Biochemist: The target is pyridoxamine 5'-phosphate oxidase from Intrasporangiaceae: MTTIQSTGRSPAPVDHRGLDVLNLDDCLLRIASRPMGRVAFQDKGEVIVLPVNHVIDESTIAFRTRWDSTLAAAVNHESVTFQVDHYDPLQHTGWSVLVRGAADTVSDPAACARFEELLDVPWEGHPEETFWTAIRLQEVTGRELTSSRSECGCC

The starting minibinder is: SKAKEKGKEVLEDMEELVEEMLKSDDEDAKKRAKRILKVLKKIYEKQSPENVNRIMLAPLSSNYAFVAKNFPDNLEKYEKIIAKLQ

Co-folded model of the target and the binder:
């Protein structure tokens, strides 16, 4: 009986720098694997970047937003960019995922309840001064730098 | 404006509901209920007519699970308040 090795990765092409290009499922797994990402949006002609503690539910990224933030005023079906990454400086491995999508306030209590269940660590401070914002994924790209490949080509 | 009238009605209903919630002996839950109302008042005062209802609805919806868990007897009234903004 042959034991199946569980390397698990779908094949992916590489870019011209030799980095693996992640497929959609791998991108979604990476987004789910980190508790914090960054959202970038335009406000009065300037690009603003803010850290957010996100969750992901199917093709929706969600995070709490303060009601008085520039983000709260800007998220009205506007296009935003979301980014999450990880890098291990000792092994020189890592990955980055970039998402473009439309951002809106979440008005459905059932959706908010699902996002609350997905959030592993409660937001510190005053969660009542926040609300859920959601980004619906439209374009997703990801890249990965791995530390090694099998070198066994002898025999 | 029509948007501001709806927002004012929601605040009045929330004031009554929070007064009922304050009968609870859970001090942390009561503090959060009072802060929800305070946030809604700030939104109503500071947001423009075209944004006020959307921004008020968002924290109400986001605090639904908190209300359902900590104030189940008040949930039906809370749901009616949310419905006024939808």
């Amino acid at each position: 009986m042959t034991t199946i090795q569980s390397t698990g990765r779908s094949p992916a092409p590489v870019d011209h720098r030799g980095l693996d290009v992640l497929n959609l499922d791998d991108c979604l797994l990476r987004i789910a694997s980190r508790p914090m990402g960054r959202v970038a949006f335009q406000d009065k002609g300037e690009v603003i970047v803010l850290p957010v503690n996100h969750v992901i539910d199917e093709s929706t990224i969600a995070f709490r937003t303060r009601w008085d933030s520039t983000l709260a005023a800007a998220v009205n079906h506007e296009s935003v960019t979301f980014q999450v990454d990880h890098y291990d400086p000792l092994q020189h491995t890592g990955w980055s995922v970039l998402v473009r999508g439309a951002a809106d306030t979440v008005s459905d209590p059932a959706a908010c309840a699902r996002f609350e269940e997905l959030l592993d660590v409660p937001w510190e401070g005053h969660p009542e001064e926040t609300f859920w914002t959601a980004i619906r994924l439209q374009e997703v790209t990801g890249r990965e730098l791995t530390s090694s490949r099998s070198e066994c080509g002898c025999c | 404006s029509k948007a501001k009238e709806k927002g004012k009605e929601v605040l009045e209903d929330m004031e009554e509901l929070v007064e009922e919630m304050l009968k609870s002996d859970d001090e942390d839950a009561k503090k959060r209920a009072k802060r929800i109302l305070k946030v809604l008042k700030k939104i109503y005062e500071k947001q423009s007519p075209e944004n006020v209802n959307r921004i008020m609805l968002a924290p109400l919806s986001s605090n639904y699970a908190f209300v359902a868990k900590n104030f189940p007897d008040n949930l039906e009234k809370y749901e009616k308040i949310i419905a006024k903004l939808q």

All structures and effects here are computed, and none is confirmed by experiment. What does Ala58→Met do to the binder?

Structural biologist: It is predicted to be very damaging. Ala58, in helix 3, rests against the target's Thr105 and Phe131, and with methionine no reliable binding arrangement emerges. There is probably too little room for the longer side chain.

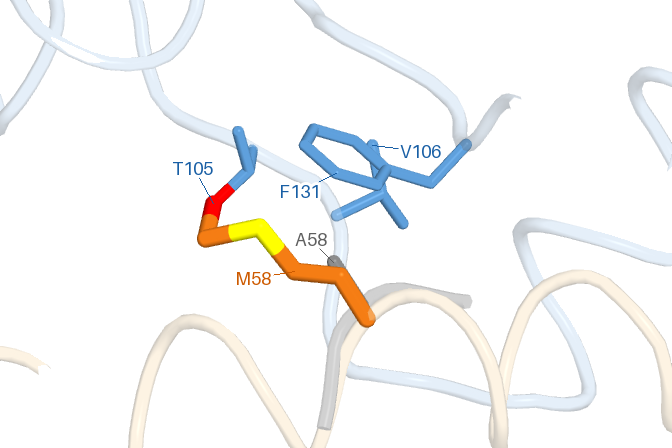
Ala58→Met near target Thr105 and Phe131, with the old side chain gray, the new one orange and target residues blue. Only one of the repeated predictions is pictured each time, with dashes for its possible hydrogen bonds; the text follows the consensus of the predictions, so the two can differ.

Biochemist: What about Gln47→Ile?

Structural biologist: The predicted effect is positive, so this candidate becomes the parent sequence. Glutamine in this loop only grazes the target's Trp67, whereas isoleucine packs against it, plausibly a better nonpolar match for the indole ring. Binder Ile55 also gains contact with target Phe131.

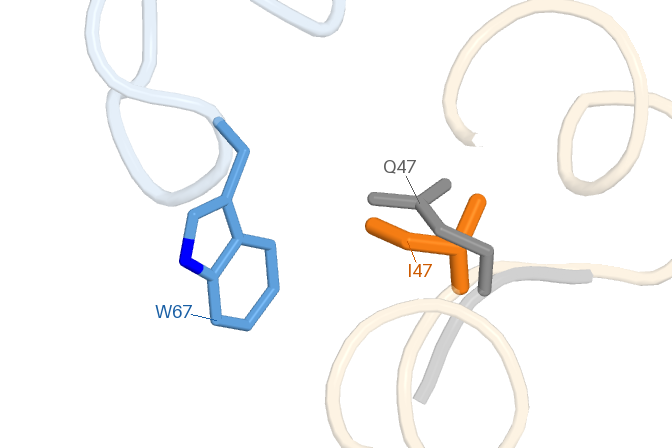
Gln47→Ile beside target Trp67.

Biochemist: And Arg35→Tyr, in helix 2?

Structural biologist: That is predicted to be severely damaging. Arginine lies against the target's His126 and Glu128, forming a salt bridge with the latter. Tyrosine cannot supply that positive charge, which may be why the binder no longer docks convincingly.

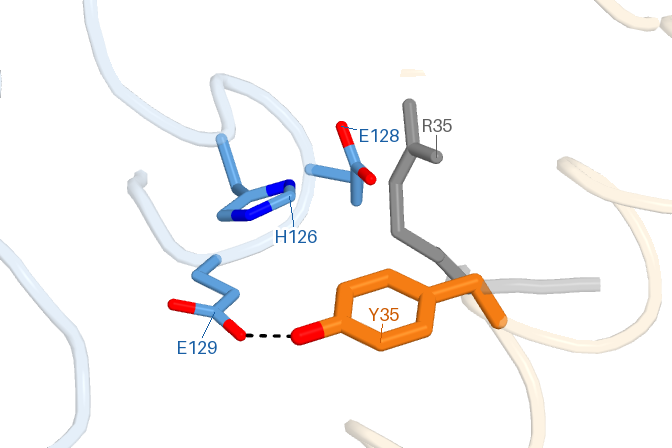
Arg35→Tyr with target His126, Glu128 and Glu129.

Biochemist: How does Ser61→Gln/Ile82→Phe fare?

Structural biologist: Its predicted effect is strongly negative. Ser61 hydrogen-bonds to the backbone of target Ser107 and touches target Pro109, which Ile82 in helix 4 scarcely reaches. The candidate's placement is uncertain. Crowding is plausible, but I cannot assign it to either mutation.

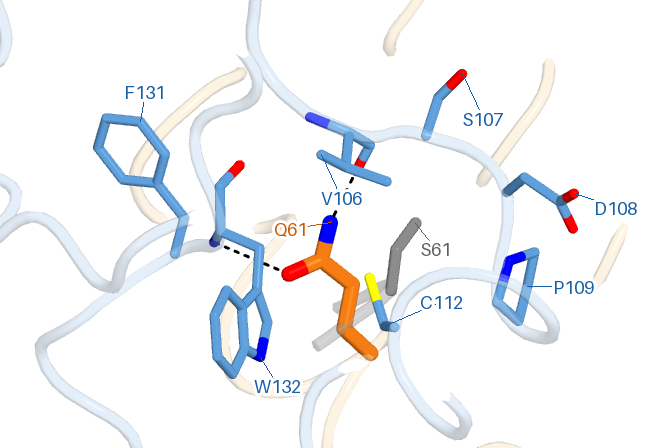
Ser61→Gln near target Ser107, Pro109 and Cys112.

Biochemist: And Ser61→Ala/Ile82→Met, at the same positions?

Structural biologist: This pair is predicted to be advantageous, and both mutations enter the parent sequence. Ala61 still touches target Ser107 but gives up the hydrogen bond and the contact with target Pro109, against which Met82 now settles. Flexible methionine may suit the proline ring, though neither mutation is isolated. The gain comes despite binder Ile55 leaving target Phe131 and binder Gln86 losing a hydrogen bond to the Ser107 backbone.

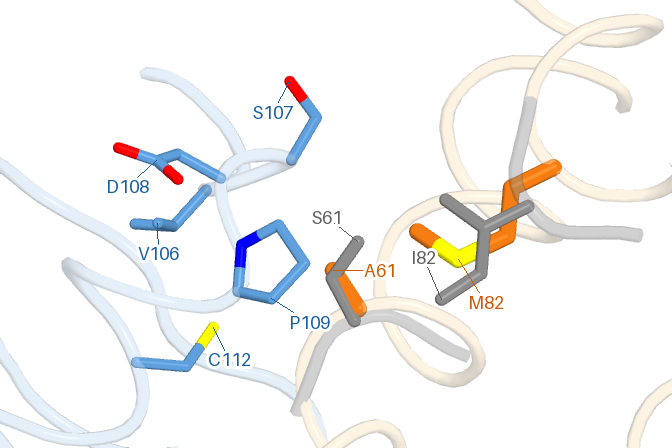
Ser61→Ala/Ile82→Met with target Ser107 and Pro109.

Biochemist: What happens with Ser62→Ile?

Structural biologist: A large negative effect is predicted. In the parent sequence, Ser62 hydrogen-bonds to the backbone of target Thr130. Isoleucine removes the hydroxyl and adds branched bulk, and either could explain why no credible complex appears.

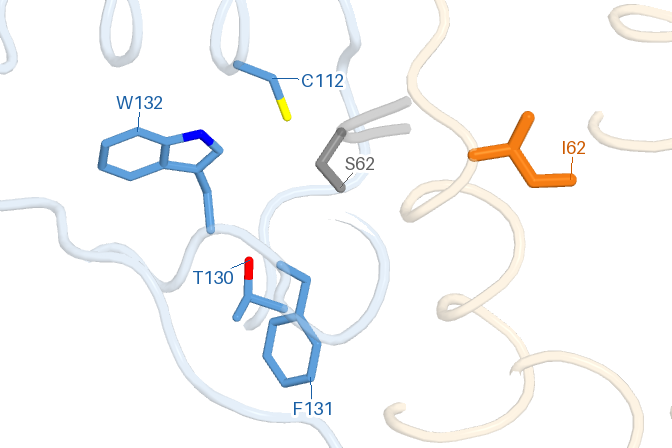
Ser62→Ile, overlaid on the parent sequence's pose, near target Thr130, Phe131 and Trp132.

Biochemist: What about Arg35→Thr/Lys42→Met?

Structural biologist: It is predicted to be damaging. Thr35 still touches target Glu128 but loses the salt bridge and the contact with target His126. Met42 lies against target Trp67 as lysine does, while binder Ile47 slips off that ring. Gains elsewhere, including a salt bridge from binder Arg54 to target Asp104, apparently do not compensate.

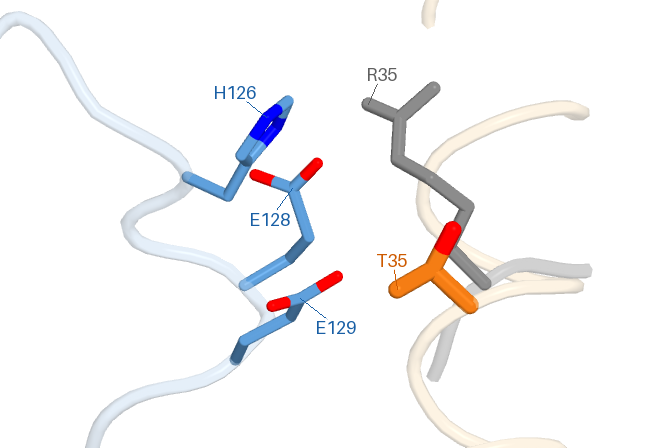
Arg35→Thr beside target His126 and Glu128.

Biochemist: And Arg35→Lys/Ala61→Ile?

Structural biologist: Here too the predicted effect is negative. Lysine preserves the salt bridge to target Glu128 but misses target His126. Ile61 reaches target Pro109, while binder Met82 loses it and binder Leu57 leaves target Ser107. Charge alone may be insufficient at 35, or isoleucine may displace its neighbours.

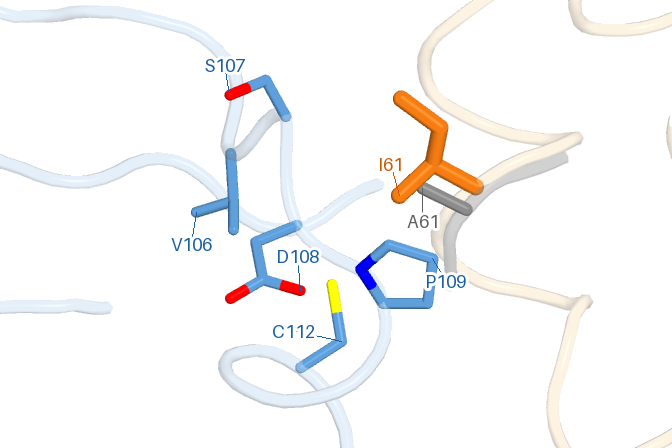
Ala61→Ile near target Ser107 and Pro109.

Biochemist: What does Ala61→Phe do on its own?

Structural biologist: It is predicted to be highly damaging. The ring spreads over the target's Ser107, Asp108 and Pro109, but binder Leu57 and Met82 again lose their contacts there. A large residue at 61 seems to gain surface at its neighbours' expense.

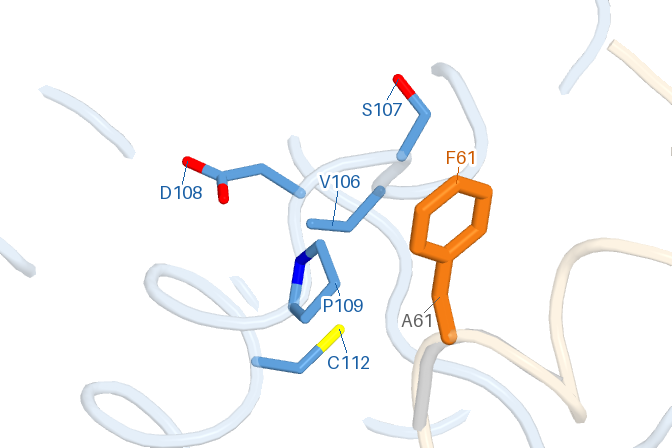
Ala61→Phe with target Ser107, Asp108 and Pro109.

Biochemist: How about Lys31→Glu/Ala61→Ser?

Structural biologist: The predicted effect is sharply negative. Neither residue at 31 has a lasting target contact, and serine touches target Ser107 as alanine does, so the local contacts don't explain it. Farther off, binder Ile47, Arg54 and Pro59 lose their packing with target Trp67, Thr105 and Phe131, respectively, which suggests a wider shift.

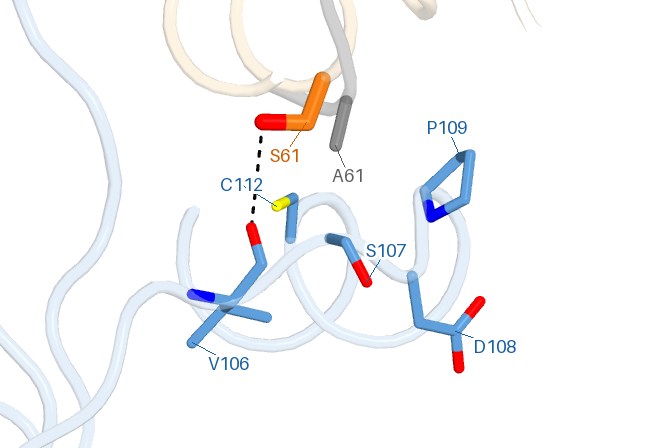
Ala61→Ser near target Ser107 and Pro109.

Biochemist: And Arg54→Pro/Ala61→Ser?

Structural biologist: That pair is predicted to be very damaging, with no dependable docking. Arg54 hydrogen-bonds to the target's Asn76 and to its backbone at Ala72 and Val75. Proline cannot donate such bonds and may distort helix 3, although serine could share the blame.

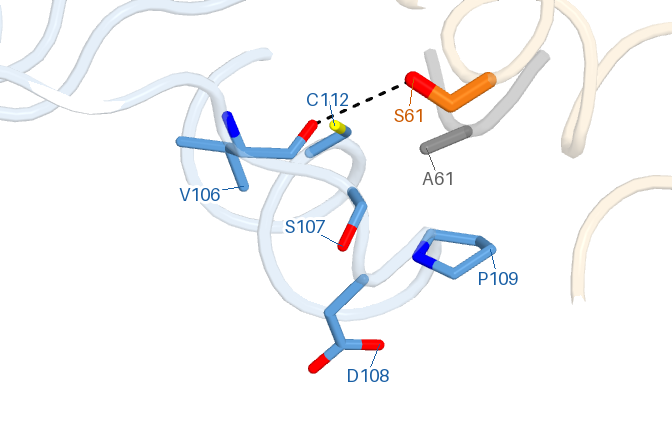
Ala61→Ser with target Val106, Ser107 and Asp108.

Biochemist: What comes of Val39→Thr/Pro59→Asn?

Structural biologist: The predicted effect is positive, and this candidate becomes the parent sequence. Thr39 keeps valine's contacts with target Trp67 and Glu129. Asn59 trades proline's packing against target Phe131 for hydrogen bonds to the target backbone at Glu128 and Thr130. Binder Arg32 gains a salt bridge to Glu128, binder Ile36 touches that glutamate, and binder Ile55 returns to Phe131. An amide probably suits this loop's backbone, and removing proline may relax helix 3, but the credit belongs to the pair.

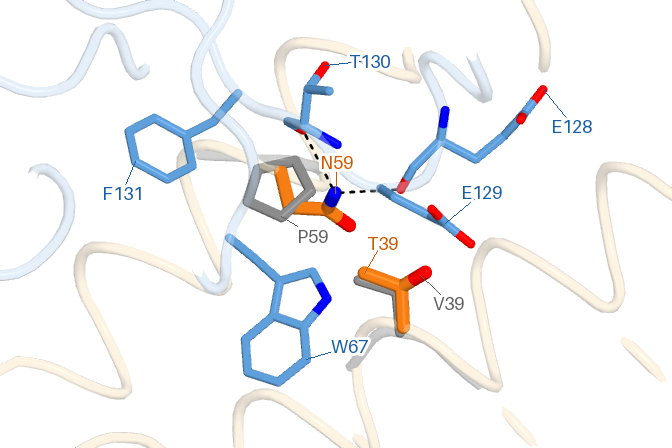
Val39→Thr/Pro59→Asn with target Trp67 and Glu128 through Phe131.

Biochemist: And Arg32→Met/Ile36→Val?

Structural biologist: It is predicted to be tolerated, with no clear change, so the parent sequence stays. Met32 touches target Glu128 without a salt bridge, and the shorter Val36 hardly reaches it. The bridge from position 32 therefore looks dispensable.

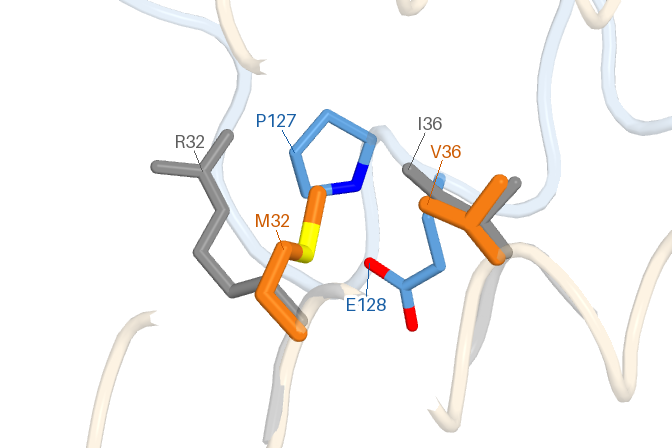
Arg32→Met/Ile36→Val beside target Pro127 and Glu128.

Biochemist: What about Ile47→Leu?

Structural biologist: The predicted effect is about neutral, and isoleucine is retained. Leucine also lies against target Trp67, suggesting that either branched hydrocarbon serves. Binder Arg54 loses its hydrogen bond to target Asn76 at no evident cost.

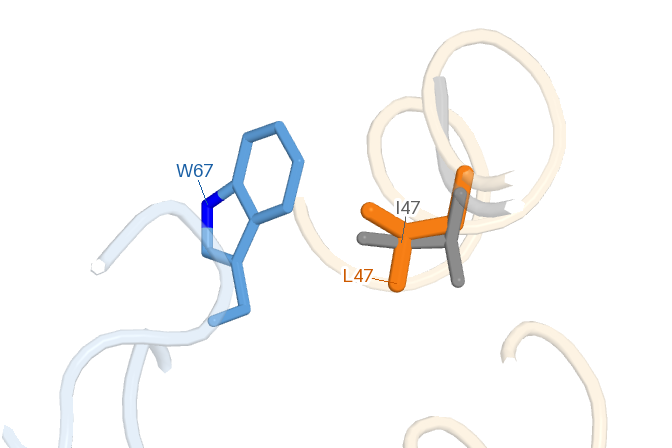
Ile47→Leu beside target Trp67.

Biochemist: How does Ile43→Tyr/Asn63→Arg fare?

Structural biologist: It is predicted to be severely damaging, leaving the binder's position unresolved. In the parent sequence, Ile43 sits against target Trp67, and Asn63 only brushes target Pro127 and Glu128. Either larger replacement might crowd the interface.

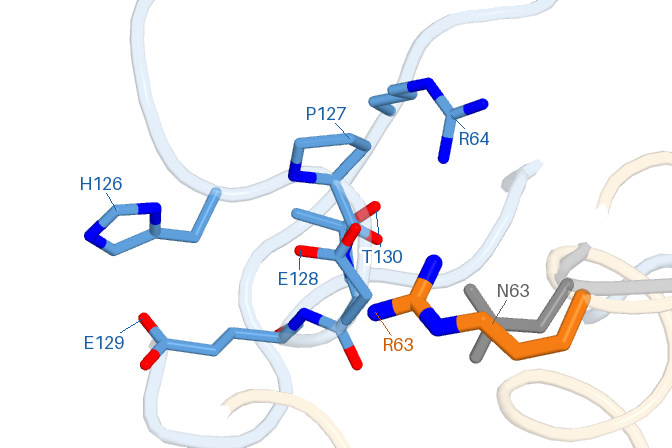
Asn63→Arg, overlaid on the parent sequence's pose, near target Pro127 and Glu128.

Biochemist: Which candidate is best overall?

Structural biologist: The one carrying Val39→Thr/Gln47→Ile/Pro59→Asn/Ser61→Ala/Ile82→Met. Its interface is confidently modelled and predicted to be far better than the starting one: SKAKEKGKEVLEDMEELVEEMLKSDDEDAKKRAKRILKTLKKIYEKISPENVNRIMLANLASNYAFVAKNFPDNLEKYEKIMAKLQ

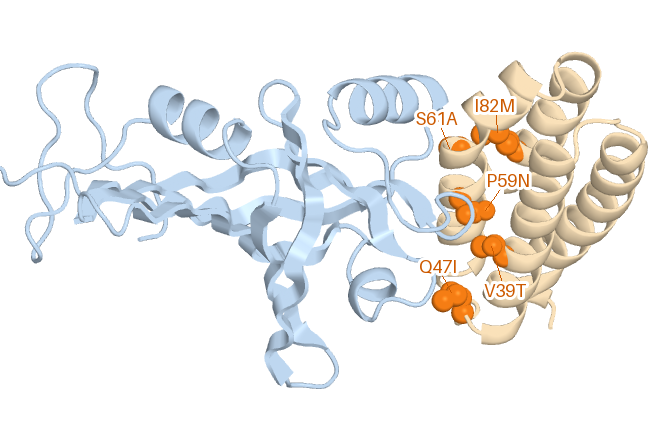
The final complex, with the target pale blue, the binder pale orange and side chains that differ from the start as orange spheres.

Biochemist: So what does this target want from a binder?

Structural biologist: The predictions favor nonpolar packing around target Trp67, supplied by binder Thr39, Lys42, Ile43 and Lys46, with isoleucine or leucine at 47. Along the target loop from His126 to Glu129 and the adjoining Thr130, they favor arginine at binder position 35 for its salt bridge and packing, and small hydrogen-bonding residues, Asn59 and Ser62, facing the backbone.

They also favor keeping binder Arg54 by target Val75 and Asn76, alanine at 58 against target Thr105 and Phe131, and alanine at 61 paired with methionine at 82 around target Ser107 and Pro109. They disfavor bulk at binder positions 58, 61 and 62 and replacing Arg35. On the evidence of paired mutations only, they also argue against glutamate at 31, proline at 54, phenylalanine at 82, and enlarging 43 and 63 together.